The target is a DUF1353 domain-containing protein from Desulfovibrionaceae.

Target sequence: MNLIAPESYLVASQAERAAVVNGCGPGGWRVDLIPDHLCGLDISEACNIHDWQYHEGKDRQAADVTLYLNLCIVVLCHGGPLEPLRLGAALVMYRAVRECGARFFGAQR

Starting nanobody, numbered sequentially along the chain: QVQLQESGGGLVQAGGSLRLSCAASGTISNIFLMGWYRQAPGKEREFVAAIFYNGVEVYADSVKGRFTISRDNAKNTVYLQMNSLKPEDTAVYYCAVYIFDDETGPGEYYWGQGTQVTVSS

Here is the predicted structure of the unmutated complex.
């Protein structure tokens, strides 16, 4: 499935992405706020896109909304009986980055 | 405080087309997505298609290339154009709307009462 990403992410090499992104795996700042998976669904690419947008530091609200859209896309395309729970988890993750993400946005200070 | 009214269902022969509509009324702002689910007898409700506030469209694999979702923002109405219909598309189709505003509490899902689509072979 294709997720929403800025053109800068789409044209970046694998090495350039790897230098910036941490996914939602161990050690990622979102892991401290939100579980590693969206109730068992792999959300690594959505997290990678969000990390990239935070590194660029252009528009934090747009980055956070893009994360929420991508989580919803992953959940809807997967379906299954856990879909309502996973949509709730996506909203919680979105709210967490809205409340707590500013310190991770852009060049670190 | 949001009401959904589906229309456009009916009986159609395999290979035919139908267009579903769902009009949202009431206090409507910040619609995050509008979409369609379906439920066949004896099966769980399954996702069909959704359109997000920014125009992004998402489709279940079983309907890609045959169904098209669209939206008229002025009327708060979502449409599902269903082409090349198959007997396995037979189900009750439910409209769903998710309203979300970053400044309010949890988002709210609203569901329609459903419209029957029957595809005969």

All the structures and binding outcomes here come from computation, and none is an experimental measurement.

The first design, Y53A, leaves computed binding about where it was. In the starting nanobody, this CDR2 tyrosine rests against target V65 and L69, and alanine keeps neither contact. Binder Y98 also loses its hydrogen bond and packing with target Y68, while binder L33 picks up target L76. The ring at 53 seems dispensable here, but the starting sequence stays the parent.

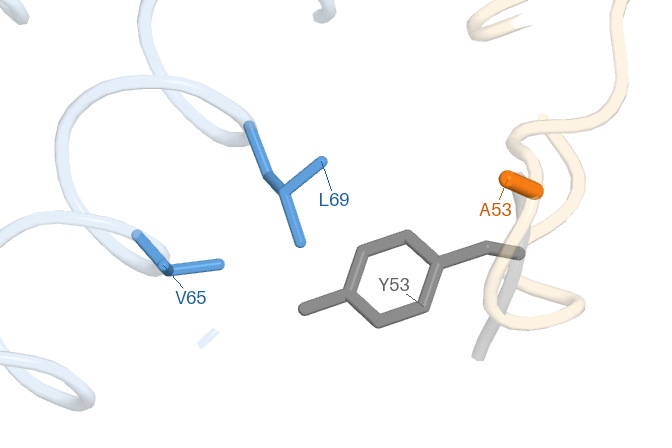
Y53A near target V65 and L69, with the old side chain in gray, the new one in orange and target residues in blue. These views use one predicted model apiece and draw its polar contacts as dashes; only those that persist from model to model count as bonds in the text.

With V56M, the modelled interaction gets weaker. The CDR2 valine sits against target I4, near the N-terminus, whereas the methionine variant cannot be placed reliably. Both side chains are hydrophobic, so methionine's flexibility or shape may be the problem.

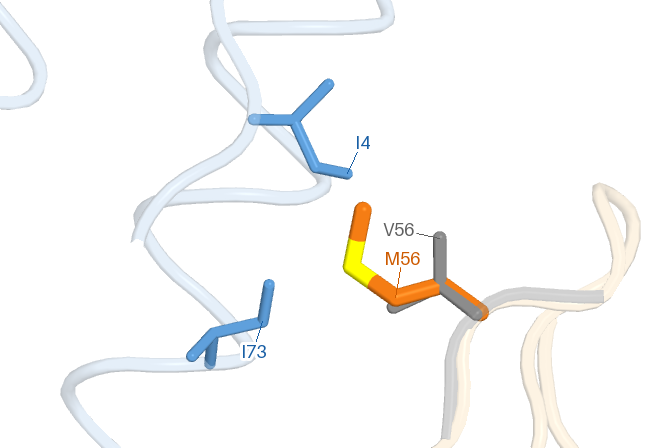
V56M overlaid on the earlier pose, beside target I4 and I73.

N54G+T104L is predicted to diminish binding. N54 in CDR2 only grazes target I4 and L69, and T104 in CDR3 hydrogen-bonds to target R95 through its backbone. The double mutant has no dependable pose, and neither mutation can be blamed individually.

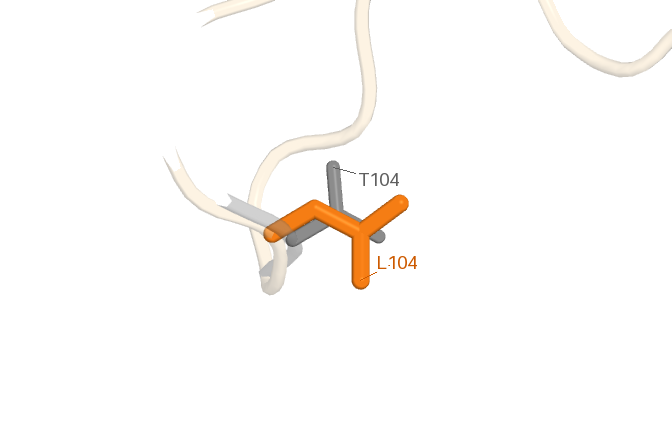
T104L overlaid on the earlier pose, with no target residue close enough to draw.

Y109V comes out behind in the prediction. This CDR3 tyrosine lies against target L87, and with valine the binding geometry becomes uncertain. A short, branched side chain may be unable to cover the surface that the ring does.

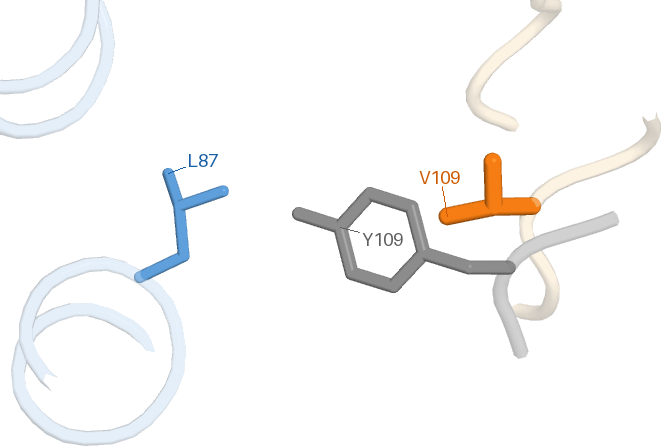
Y109V next to target L87.

F52W sends computed binding sharply down. The CDR2 phenylalanine nestles among target L69, C72, I73 and L76, a largely hydrophobic helix face. Tryptophan yields no trustworthy pose, plausibly because its larger ring overfills a site that is already snug.

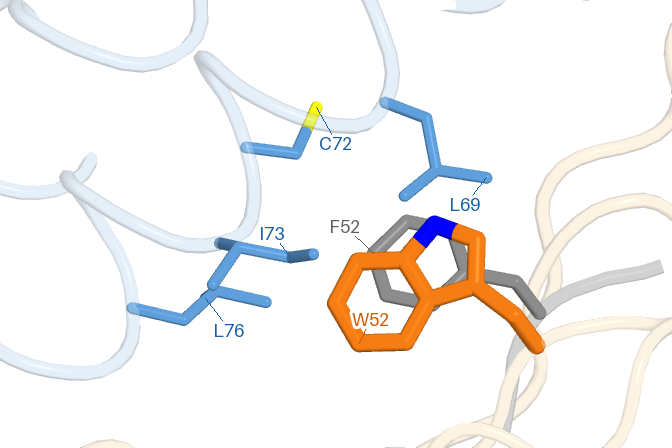
F52W among target L69, C72, I73 and L76.

G107E makes little difference to the modelled interaction. The CDR3 glycine just brushes target L91, and glutamate finds no lasting partner. The position seems peripheral enough to tolerate a charge, and the parent sequence is unchanged.

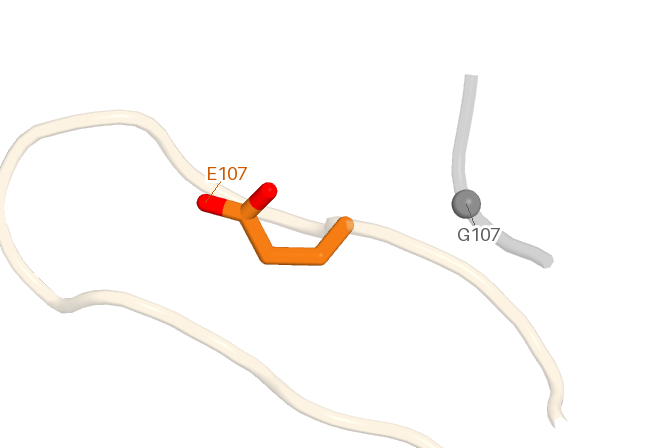
G107E, with no target residue near enough to show.

A50Y is predicted to destabilize the complex. This CDR2 alanine makes only marginal contact with target L76, and the tyrosine variant has no well-defined placement. A small residue may be needed here to let the neighboring binder side chains reach the helix.

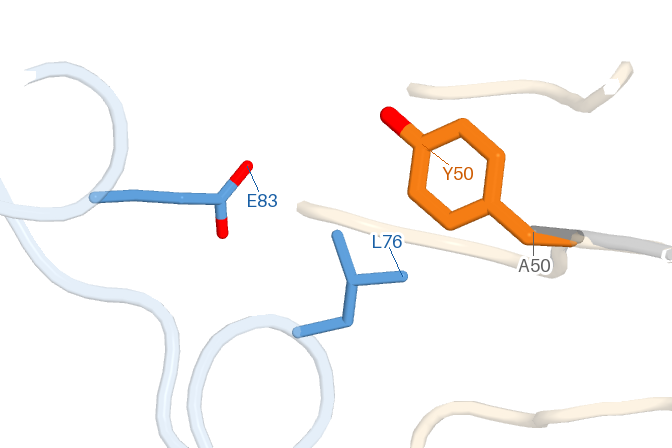
A50Y superimposed on the earlier pose, near target L76 and E83.

G105T+P106T comes out far ahead in the prediction and becomes the parent sequence. In CDR3, T105 keeps the glycine's backbone hydrogen bond to target R95 and adds side-chain packing against target Y94. T106 only skims R95, where proline skimmed both it and target L91. Binder T104 gives up its backbone bond to R95, and binder Y98 its packing against target Y68.

The new Y94 contact is an attractive explanation, since threonine offers surface that glycine lacks. However, replacing glycine and proline together also changes the shapes the loop can adopt, so the credit belongs to the pair.

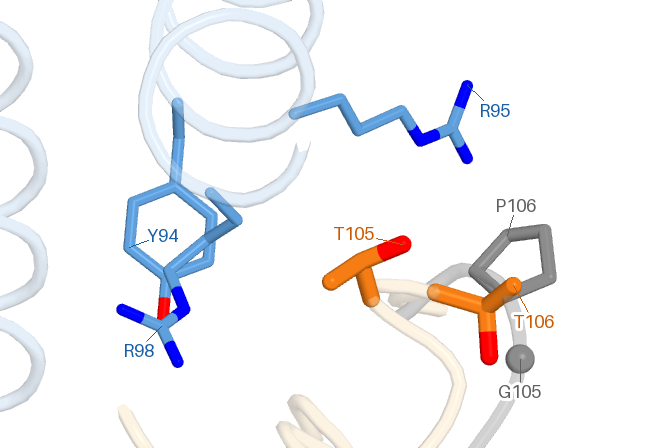
G105T+P106T by target Y94, R95 and R98, with the old binder overlaid on the new pose.

Under Y98V, the modelled interaction gets much weaker. The CDR3 tyrosine hydrogen-bonds to target Y68, and the valine variant settles into no reliable pose. Valine has neither the hydroxyl nor the long aromatic body, and either loss could matter.

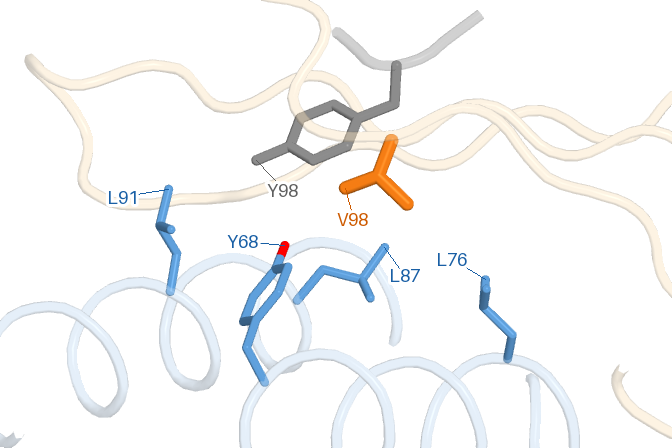
Y98V with target Y68, L76, L87 and L91.

V56F is predicted to boost binding, and it is carried forward. Valine contacts target I4 and I73 in the current parent, and phenylalanine keeps both while reaching target L3. Elsewhere, binder T105 gains packing and another hydrogen bond with target R95, while binder F52 loses target L76. Given the methionine result, this hydrophobic patch appears to prefer a flat, rigid ring over a flexible chain, although the two were tested in different parents.

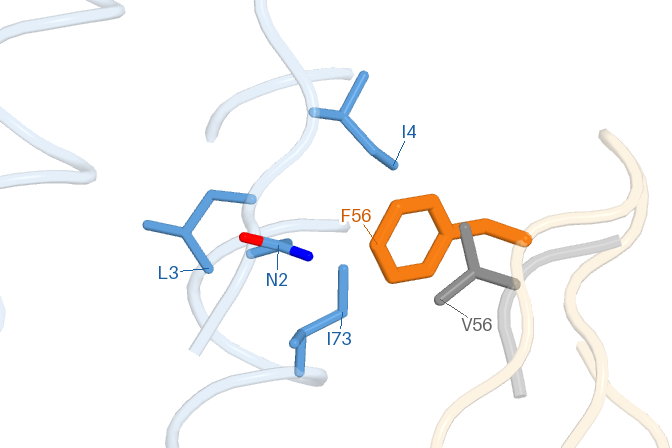
V56F against target N2, L3, I4 and I73.

For Y59F+F100M, computed binding drops steeply. Position 59 in CDR2 has just a glancing contact with target C77 either way. In CDR3, F100 spans target Y68, L91 and Y94, but methionine holds only Y68. Binder D102 also loses its hydrogen bonds to target Q61 and Y94 and its packing on the latter, while binder Y109 settles against target L87. The contacts suggest that the ring at 100 braces this loop, though the mutations are not tested separately.

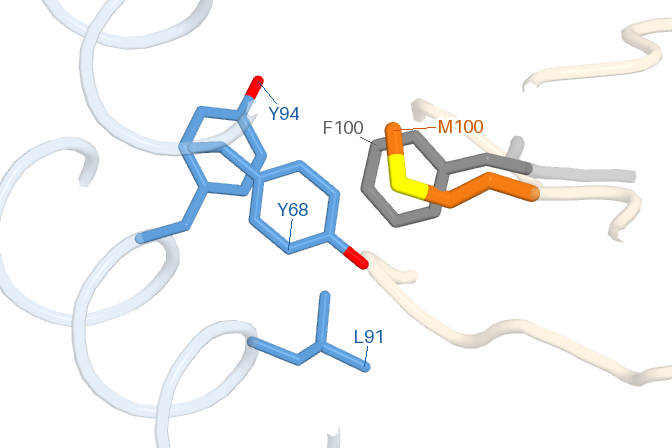
F100M facing target Y68, L91 and Y94.

E103D finishes about level with the parent sequence in the prediction and is not kept. Neither acidic residue makes a persistent target contact from this CDR3 position, so shortening the side chain probably has little to disturb.

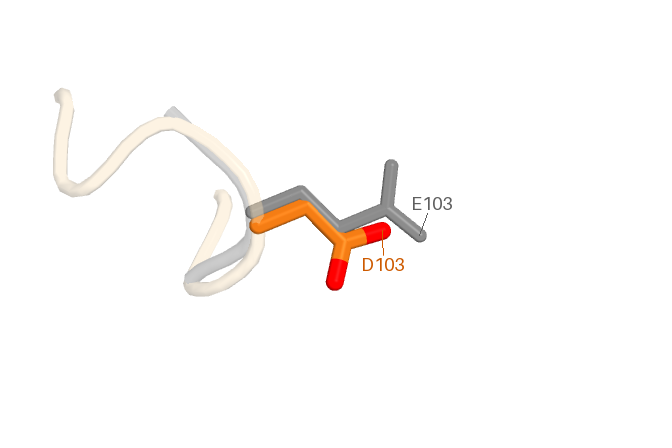
E103D, with no target residue within drawing range.

With F56W, the modelled interaction holds roughly steady. Tryptophan retains target L3, I4 and I73 and extends to target N2. The site evidently has room for a larger aromatic, but the extra reach brings no clear predicted benefit, so phenylalanine stays.

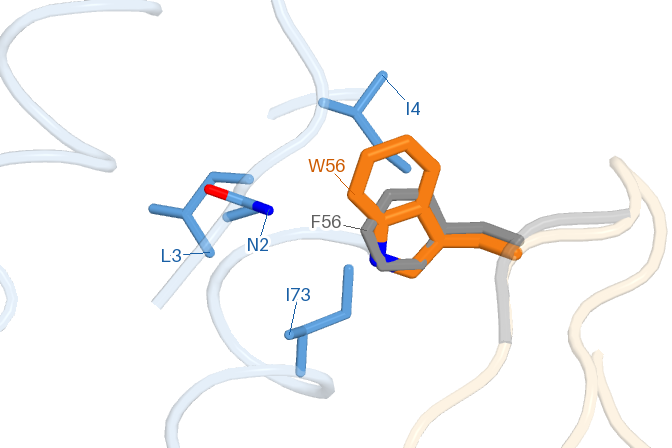
F56W alongside target N2, L3, I4 and I73.

L33I is predicted to diminish binding severely. The CDR1 leucine is only just in reach of target L76, while isoleucine presses against target C72. Binder F52 regains target L76, and binder Y109 gains packing with target L87. These added contacts do not explain the loss. One possibility is that branching next to the backbone strains the nanobody's own packing.

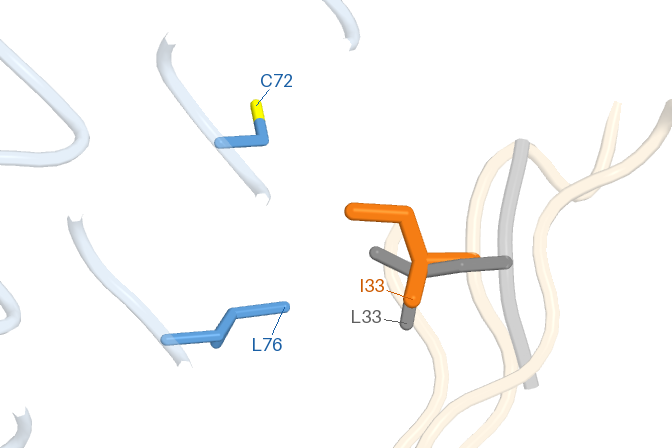
L33I near target C72 and L76.

N54D makes computed binding fall a long way. The asparagine has only faint contact with target I4 and L69, yet the aspartate variant cannot be positioned with confidence. The two are almost the same size, so the cost may come from putting a charge beside hydrophobic residues or from losing an amide that supports the CDR2 turn.

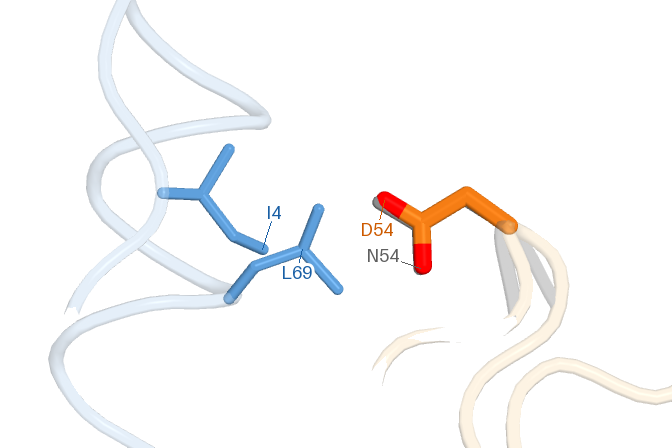
N54D overlaid on the earlier pose, beside target I4 and L69.

Y109W is predicted to stabilize the complex and joins the parent sequence. Tyrosine and tryptophan each touch target L87 only lightly here, so the contacts do not account for the gain. Together with the valine result, it suggests that a large aromatic suits this position, perhaps by supporting CDR3.

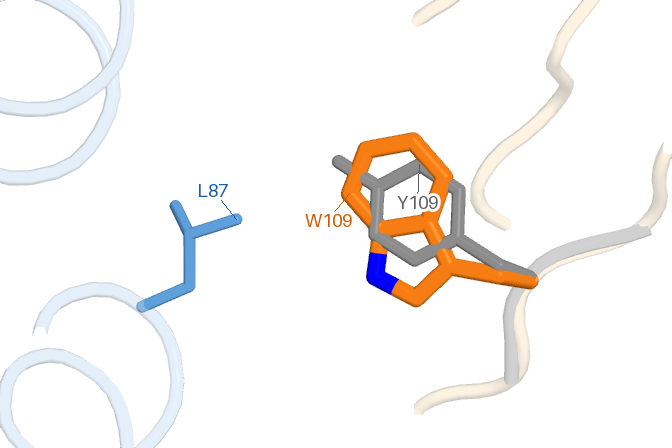
Y109W next to target L87.

With Y53G, the modelled interaction weakens. The tyrosine's contact with target L69 disappears, although binder F32 gains one with target C72. Alanine also gave up L69 in the starting nanobody at no clear cost, so the missing ring is an incomplete explanation. Glycine may loosen CDR2 too much, or the tyrosine may matter more in this parent.

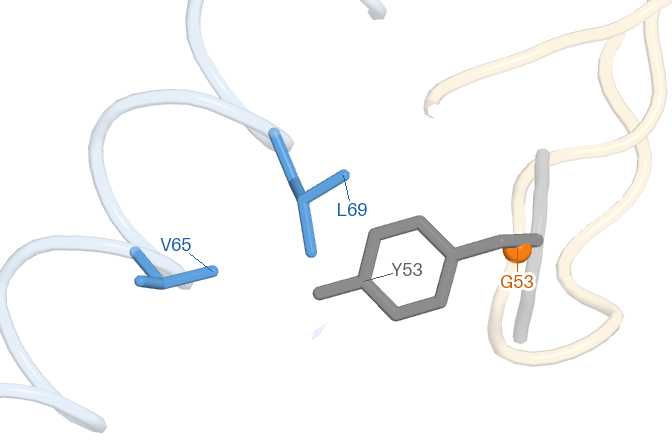
Y53G near target V65 and L69.

Y98N falls far behind in the prediction. Asparagine can form hydrogen bonds, but it scarcely reaches target Y68 and the tyrosine's bond is lost. Binder D102 also stops packing against target Y94, while binder W109 moves onto target L87. Valine fared similarly, yet Y53A lost the same bond with little effect, so the tyrosine's bulk probably matters along with its hydroxyl.

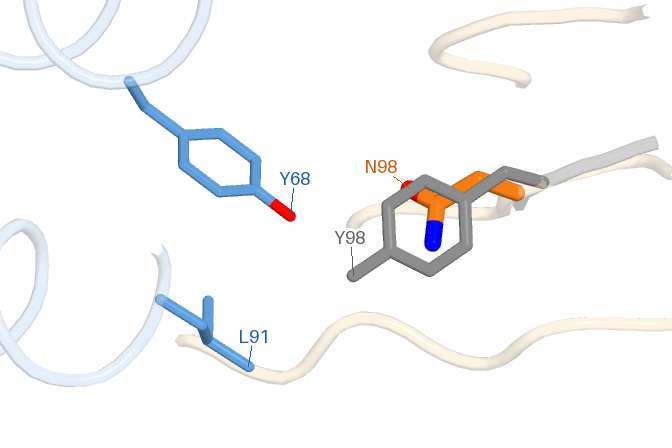
Y98N with target Y68 and L91.

The best design overall is V56F+G105T+P106T+Y109W, which has a confidently modelled interface and comes out far ahead of the starting nanobody in the prediction.

Final sequence: QVQLQESGGGLVQAGGSLRLSCAASGTISNIFLMGWYRQAPGKEREFVAAIFYNGFEVYADSVKGRFTISRDNAKNTVYLQMNSLKPEDTAVYYCAVYIFDDETTTGEWYWGQGTQVTVSS

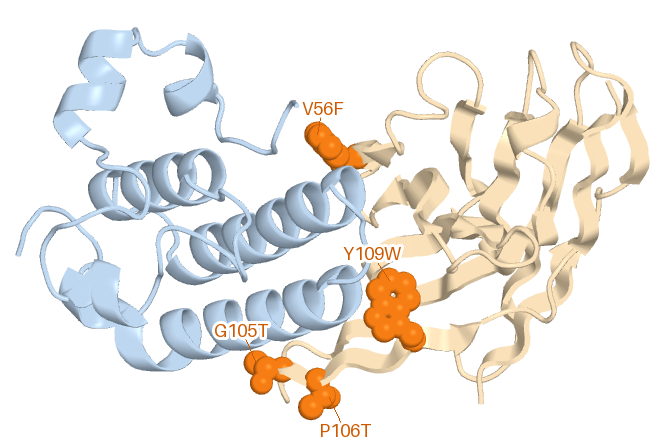
The whole final complex, with the target in pale blue, the binder in pale orange and the mutated side chains as orange spheres.

The predictions favor a binder that covers this target's hydrophobic helical surface with well-fitted aromatic rings. Binder F52 sits on target L69, C72, I73 and L76, flanked by binder F32, F47, Y53 and V58. Binder position 56 does best with phenylalanine or tryptophan over target L3, I4 and I73. In CDR3, the favored residues are Y98 against target Y68, F100 across target Y68, L91 and Y94, and tryptophan at 109.

Polar contacts complete the modelled interface: binder Y37 bonds to target E83, binder D102 to target Q61 and Y94, and binder T105 to target R95. The largest predicted gain comes from threonines at 105 and 106 together, while the swaps tried at 103 and 107 matter little.

On the binder, the predictions argue against more bulk at 50 or 52, smaller side chains at 98 or 109, glycine at 53, aspartate at 54, methionine at 56 and isoleucine at 33. They also disfavor the pairs N54G+T104L and Y59F+F100M. Even residues with little target contact, such as binder L33 and N54, can be sensitive to seemingly conservative changes.